# Refining a minibinder against PtsN

The target is the PTS IIA-like nitrogen-regulatory protein PtsN from Sebaldella.

Target sequence: MSNLYSERLIAVNLEADSKDSAIEQLICMLDKENRINSLSEFRDSIYERENESTTEVGEYTAIPHGRSETVIENSVCIATLKKPVIWNFETKEEIDIIFMLAVKKDSSDTHIEILSELASKIMEEDFISNIKNSDSKNEIYKIITEKEDSK

Starting binder, 74 residues: MRRRRREEDESEEERRKRRRVRILARVIRSFLGEEPEIHEYRGEDGEIFYGFVFPDDEQARRLFRIVVRFALSQ

A model of the two together, with the target as the first chain:
Amino acid sequence: MSNLYSERLIAVNLEADSKDSAIEQLICMLDKENRINSLSEFRDSIYERENESTTEVGEYTAIPHGRSETVIENSVCIATLKKPVIWNFETKEEIDIIFMLAVKKDSSDTHIEILSELASKIMEEDFISNIKNSDSKNEIYKIITEKEDSK
Amino acid sequence: MRRRRREEDESEEERRKRRRVRILARVIRSFLGEEPEIHEYRGEDGEIFYGFVFPDDEQARRLFRIVVRFALSQ
Repeated sequence: MSNLYSERLIAVNLEADSKDSAIEQLICMLDKENRINSLSEFRDSIYERENESTTEVGEYTAIPHGRSETVIENSVCIATLKKPVIWNFETKEEIDIIFMLAVKKDSSDTHIEILSELASKIMEEDFISNIKNSDSKNEIYKIITEKEDSK
Repeated sequence: MRRRRREEDESEEERRKRRRVRILARVIRSFLGEEPEIHEYRGEDGEIFYGFVFPDDEQARRLFRIVVRFALSQ
């Protein structure tokens, strides 16, 4: 309904050689699209959460998230990676799809609602494979927004 | 090696449900910092359900409706 998703917040076959490089590139995309008003503060919020418990969720997918006063508009930044990167250094779990959440720090349960919606989509058997097989931002955008149009 | 018999005994539907529950548990962990304890339970008709024990009551209760919605959509 809002501007939660955007083709401008989708990167296909992103080149990143590390978890930190991938995170930084997605944060820069959010900044470029005016979704956050402080790169450094938002970065700190991502790592605060990530350092407490890493955000890999299976299916080579991670959902790093920051809930911060610096978020201008709730957003999901999406990337498929050209090569997998290690996301959890203790387990060596790799990922090649990232959904980065930027969520306003207000009194609402919006953070939980966005996580619920993403979890629902990730749990669909074909959702991740359809995204991985996409070669365009437009195709990924259609995949991620399909259910929001109907309900 | 070990639970191949179990995997072969599970229906494709049960495998999909277990995979969904694992993803959900990890989403909860990523939000709360701790993975919920998960219990597998069979109803009277043989359908599998999952019970979650949350380590932090307030935030876990908010996420609990995700679990209920998926359990009921089966």

All structures and outcomes here are model predictions, untested by experiment.

## 1. Binder positions 19, 20 and 30

Problem: If we swap in p.Arg19Lys, p.Arg20Met and p.Ser30Leu, does the binder hold the target any differently?

Solution: Yes, it is predicted to loosen its hold. In the binder's first helix, Lys19 loses arginine's salt bridge to target Glu59, and Met20 cannot supply the hydrogen bond to target Met123's backbone. Leu30 gives up contact with target Ile63, as does binder Val27. Lost polar links and disturbed packing may both contribute.

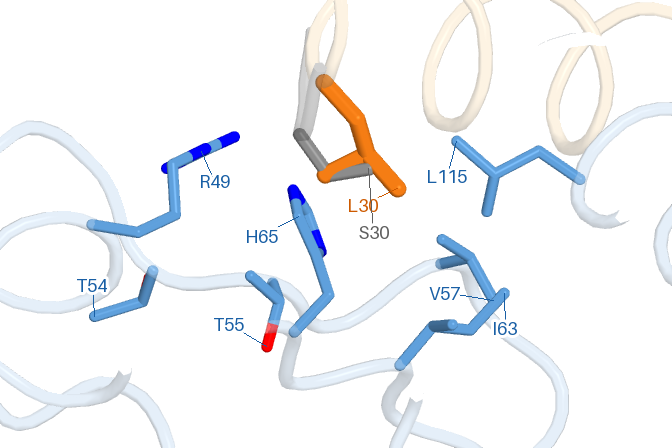
The p.Ser30Leu site near target Thr55, Ile63 and His65, with the old side chain gray, the new one orange and target residues blue. Only one of the repeated predictions is pictured each time, with dashes for its possible hydrogen bonds; only those that persist from model to model count as bonds in the text.

## 2. Binder positions 15, 29 and 70

Problem: How is binding affected by p.Arg15Glu, p.Arg29Lys and p.Phe70Leu?

Solution: Negatively, the model predicts. Arg29 hydrogen-bonds to target Ser53 and the backbone of Thr54 and Glu56, and forms a salt bridge with Glu56. Lys29 merely rests against Ser53, suggesting that charge alone cannot replace arginine's branched set of donors. Position 15 makes no lasting contact either way, while Leu70, in the second helix, adds target Ala119 and Met123 to its Ser120 contact.

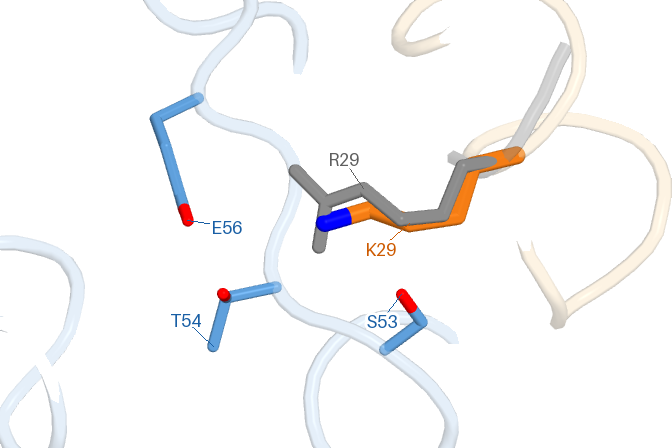
The p.Arg29Lys substitution beside target Ser53, Thr54 and Glu56.

## 3. Binder positions 19 and 20

Problem: Would a mutant with p.Arg19Thr and p.Arg20Pro be preferred over the parent sequence?

Solution: No, the parent is predicted to bind far better. The mutant cannot be placed reliably on the target. Threonine lacks the charge to pair with target Glu59, and proline removes the donor to target Met123 while probably distorting the helix.

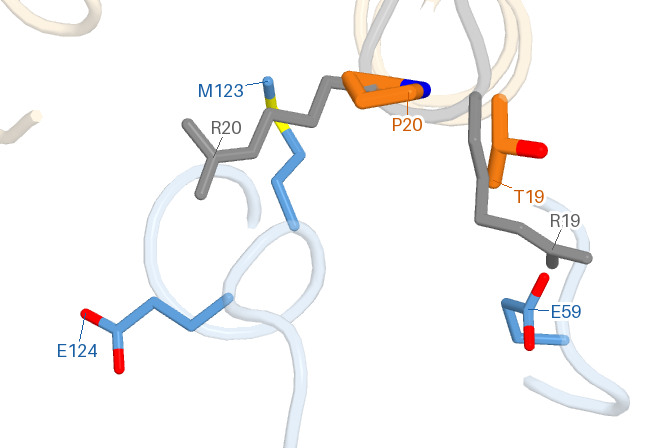
The p.Arg19Thr and p.Arg20Pro substitutions with target Glu59, Met123 and Glu124.

## 4. Binder positions 19, 20 and 70

Problem: Does a mutant with p.Arg19Lys, p.Arg20Gln and p.Phe70Tyr bind more tightly than the parent sequence?

Solution: No, predicted binding is weaker. Yet Lys19 keeps the salt bridge to target Glu59, and Gln20 keeps the hydrogen bond to target Met123. The ring at position 70 shifts from target Ser120 to Met123. These contacts do not clearly explain the decline.

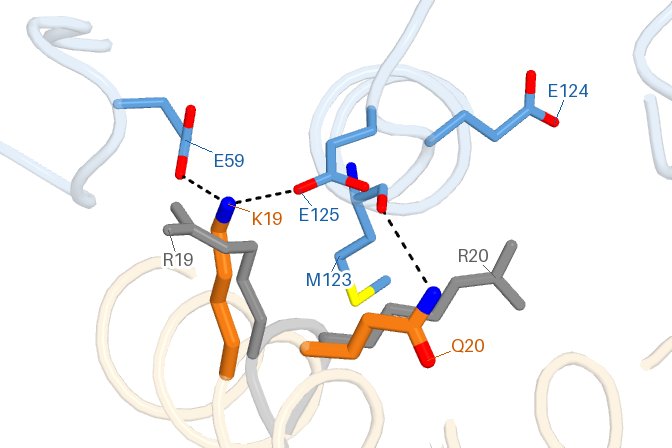
The p.Arg19Lys and p.Arg20Gln substitutions with target Glu59, Met123, Glu124 and Glu125.

## 5. Binder positions 23, 29 and 62

Problem: Will the target be bound less tightly after p.Ile23Tyr, p.Arg29Lys and p.Arg62Met?

Solution: Yes, far less tightly in the model, with no trustworthy bound arrangement. Ile23 nestles against target Ile122 and Met123, where tyrosine may be too bulky. The mutant also gives up Arg29 and the charge that pairs Arg62 with target Asp109, so several causes are plausible.

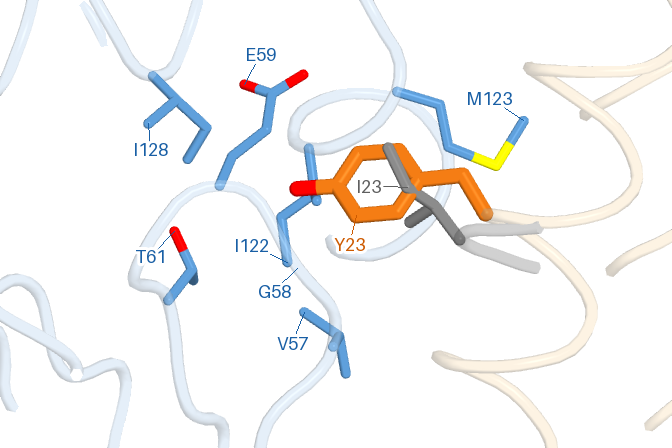
The p.Ile23Tyr substitution near target Val57, Glu59, Ile122 and Met123.

## 6. Binder positions 29 and 70

Problem: Is binding enhanced by p.Arg29His and p.Phe70Trp?

Solution: No, it is predicted to diminish, and the mutant's placement is uncertain. Histidine, shorter and mostly neutral, probably cannot span the target loop from Ser53 to Glu56 as arginine does. Tryptophan also adds bulk beside target Ser120.

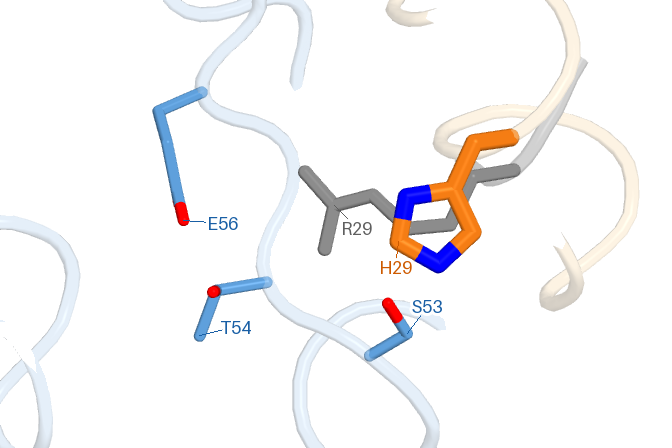
The p.Arg29His substitution beside target Ser53, Thr54 and Glu56.

## 7. Binder positions 65 and 66

Problem: With p.Arg65His and p.Ile66Val swapped in, does the binder's grip change?

Solution: Yes, the modelled grip weakens. Binder His65 loses arginine's faint contact with target Glu113, while Val66 still meets target Ser116. Farther away, binder Ile23 leaves target Ile122, and binder Arg29 loses its bond to target Ser53. The local changes do not readily explain this.

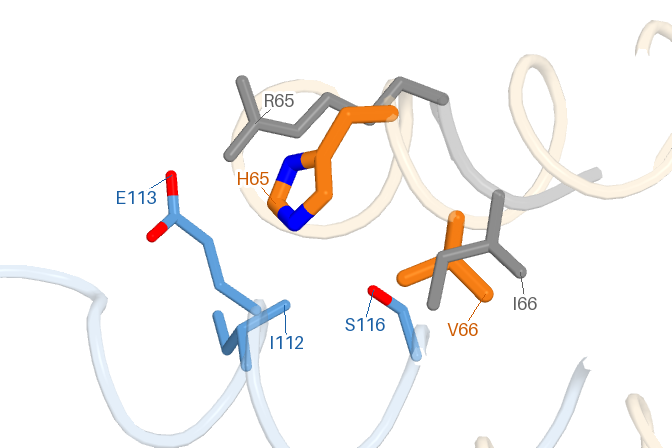
The p.Ile66Val and p.Arg65His substitutions with target Ile112, Glu113 and Ser116.

## 8. Binder positions 19, 23 and 31

Problem: What do p.Arg19His, p.Ile23Arg and p.Phe31His do to binding?

Solution: They are predicted to harm it greatly, leaving no dependable model of the complex. Ile23 covers target Ile122 and Met123, and Phe31 covers target His111, Ile112 and Leu115. Charged or polar replacements probably suit these largely greasy patches poorly, and His19 is an unlikely partner for target Glu59.

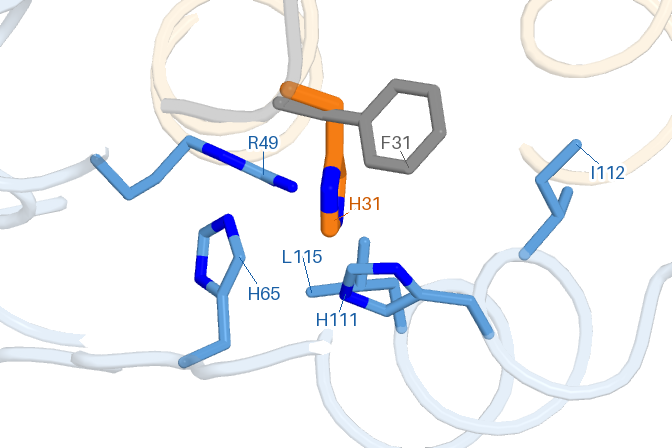
The p.Phe31His substitution near target His111, Ile112 and Leu115, with the mutant laid onto the earlier design's pose.

## 9. Binder positions 32, 67 and 70

Problem: Would a mutant with p.Leu32Ser, p.Val67Ile and p.Phe70Arg be favored over the parent sequence?

Solution: Yes, it is predicted to bind better, and it becomes the parent sequence. Val67 made no lasting contact, but the longer Ile67 reaches target Ser116, Ala119 and Met123. Where Phe70 met only target Ser120, Arg70 also hydrogen-bonds to Ser116 and lies against Glu117, plausibly suiting this polar stretch of helix. Ser32 only brushes target Arg49 and Glu52. The gain cannot be assigned to one substitution.

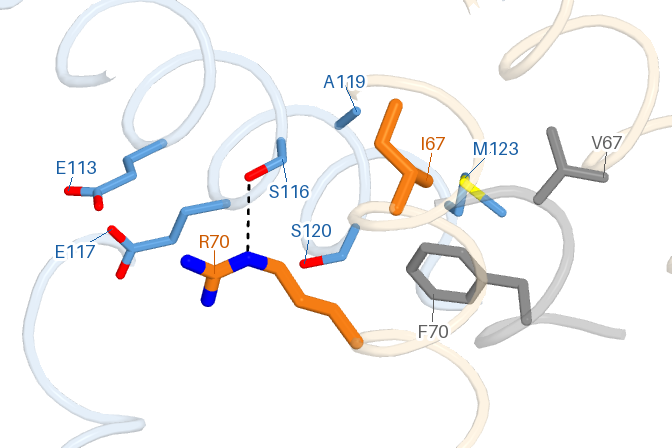
The p.Phe70Arg and p.Val67Ile substitutions near target Ser116, Glu117, Ser120 and Met123, with the old binder laid onto the mutant's pose.

## 10. Binder positions 29, 30 and 62

Problem: Does a mutant with p.Arg29His, p.Ser30Trp and p.Arg62Trp bind more tightly than the parent sequence?

Solution: No, predicted binding is far weaker, and the model finds no convincing placement. Little Ser30 sits against target Thr55 and Ile63, probably leaving no room for tryptophan. Both arginines that pair with target Glu56 and Asp109 are also gone.

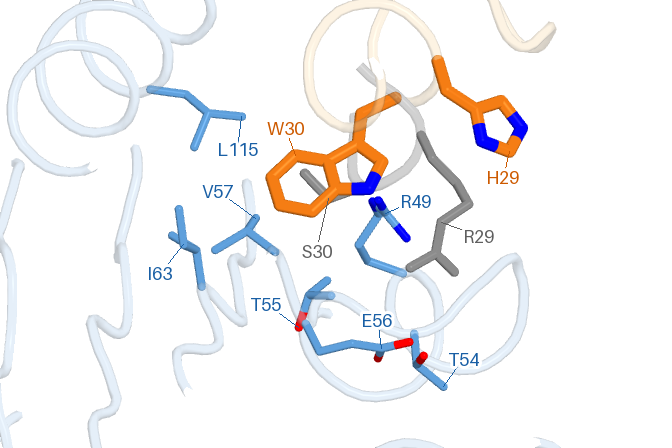
The p.Ser30Trp and p.Arg29His substitutions near target Thr55, Glu56 and Ile63.

## 11. Binder positions 23, 31 and 70

Problem: Will the target be held less tightly after p.Ile23Lys, p.Phe31Arg and p.Arg70Lys?

Solution: Yes, a much looser hold is predicted, without a reliable bound structure. Positions 23 and 31 would bring charges against target Ile122, Met123, Ile112 and Leu115, which offer no compensation for shedding water. That seems likelier to matter than the conservative change at 70.

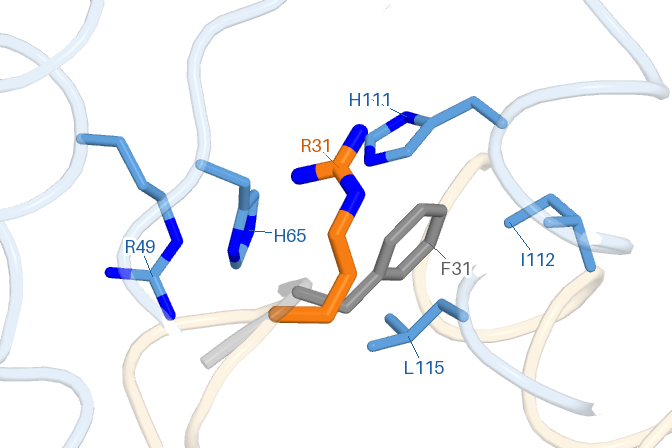
The p.Phe31Arg substitution near target His111, Ile112 and Leu115.

## 12. Binder positions 9 and 19

Problem: Is binding enhanced by p.Asp9Arg and p.Arg19Lys?

Solution: No, the prediction is essentially unaltered, so the parent sequence stays. Loop position 9 has no lasting target contact either way. Lys19 keeps the salt bridge to target Glu59 but loses arginine's bonds to the backbone of target Ile122 and Met123. Positive charge may be enough here.

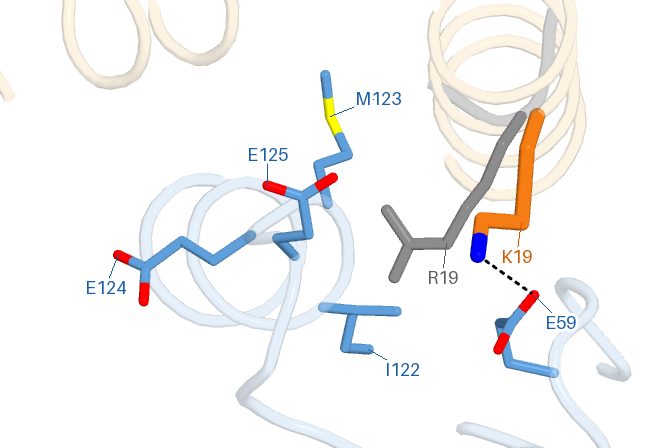
The p.Arg19Lys substitution near target Glu59, Ile122 and Met123.

## 13. Binder positions 31, 67 and 70

Problem: If we introduce p.Phe31Gln, p.Ile67Tyr and p.Arg70Ser, does the binder hold on any differently?

Solution: Yes, it is expected to hold less well. Gln31 hydrogen-bonds to target His111 and still meets Ile112 and Leu115, though with less nonpolar surface. Tyr67 retains only target Met123, and Ser70 just grazes target Ser120. Neither now engages target Ser116, so the second helix probably loses support.

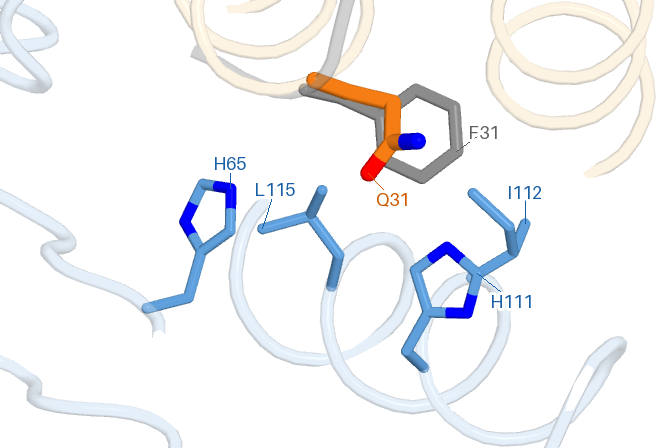
The p.Phe31Gln substitution with target His65, His111, Ile112 and Leu115.

## 14. Binder positions 26 and 66

Problem: How is binding affected by p.Arg26Lys and p.Ile66Ala?

Solution: Positively, by prediction, and this mutant becomes the parent sequence. Lys26 stays against target Val57 but loses contact with Glu56 and the salt bridge to Glu93. Ala66 only skims target Ile112 and Ser116. Meanwhile, binder Val27 regains target Ile63, and binder Arg62 replaces binder Gln59 against target Ile112. Smaller side chains may let the helices settle, although the contacts leave the cause open.

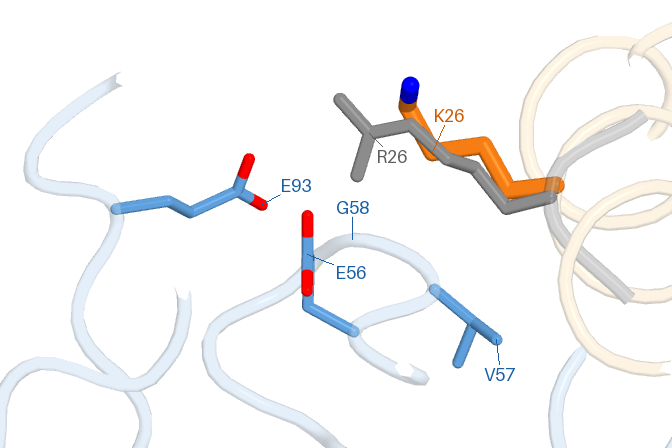
The p.Arg26Lys substitution near target Glu56, Val57 and Glu93.

## 15. Binder positions 30 and 59

Problem: Would a mutant with p.Ser30Ala and p.Gln59Asp be preferred over the parent sequence?

Solution: No, neither is predicted to bind better, and the parent stays. Ala30 loses a backbone hydrogen bond to target His65 but still fits against Thr55 and Ile63, suggesting that small size matters more than the hydroxyl. Binder Asp59 meets target Ile112 more fully, while binder Gln74 loses its bonds to target Ser120 and Glu124.

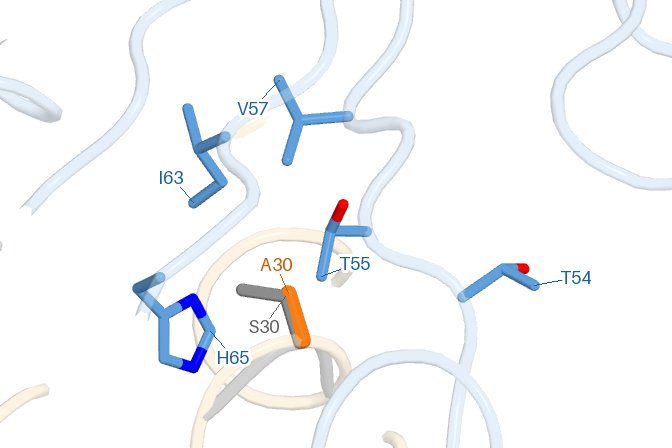
The p.Ser30Ala substitution near target Thr55, Ile63 and His65.

## 16. Binder positions 26, 33 and 73

Problem: Does a mutant with p.Lys26Arg, p.Gly33Trp and p.Ser73Thr bind more tightly than the parent sequence?

Solution: No, computed binding is weaker. Arg26 restores the salt bridge to target Glu93. Loop residue Gly33 only brushed the target, whereas Trp33 lies against its Glu48, Arg49 and Glu52. Position 73 still makes no lasting contact. The added contacts do not explain the decline, though replacing a flexible glycine could strain the loop.

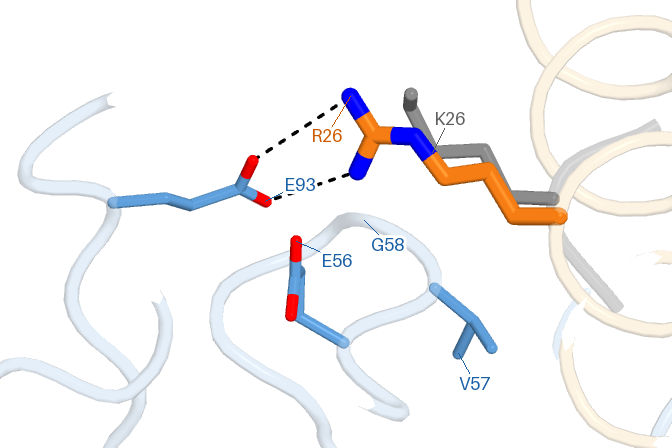
The p.Lys26Arg substitution near target Glu56, Val57 and Glu93.

## The resulting design

The best design is mutant 14, carrying p.Arg26Lys, p.Leu32Ser, p.Ile66Ala, p.Val67Ile and p.Phe70Arg. It is predicted to bind far better than the starting binder, with a confidently modelled interface.

Final sequence: MRRRRREEDESEEERRKRRRVRILAKVIRSFSGEEPEIHEYRGEDGEIFYGFVFPDDEQARRLFRAIVRRALSQ

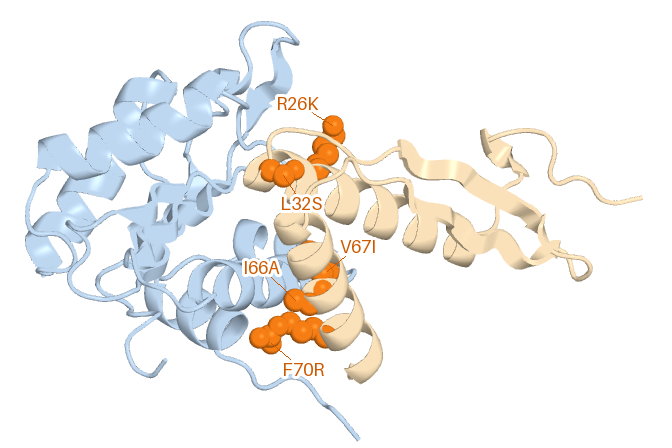
The whole final complex, with the target pale blue, the binder pale orange and side chains that differ from the start as orange spheres.

## What the predictions favor

Because substitutions came in groups, these preferences are inferences. The predictions favor a nonpolar center: binder Ile23, Val27, Phe31, Leu63 and Ile67 cover target Val57, Ile63 and the helix face from Ile112 to Met123. Binder position 30 suits a small residue, serine or alanine.

Around that center, they favor positive side chains. Binder Arg29 holds the target loop from Ser53 to Glu56, binder Arg16 and Arg62 pair with target Glu125 and Asp109, and arginine or lysine at 19 pairs with target Glu59. Binder Arg70 hydrogen-bonds to target Ser116.

They disfavor polar or charged residues at binder positions 23 and 31, bulk at 23 and 30, replacement of Arg29, and proline in the first helix. Nor is every salt bridge worth keeping: the best design does without the one to target Glu93.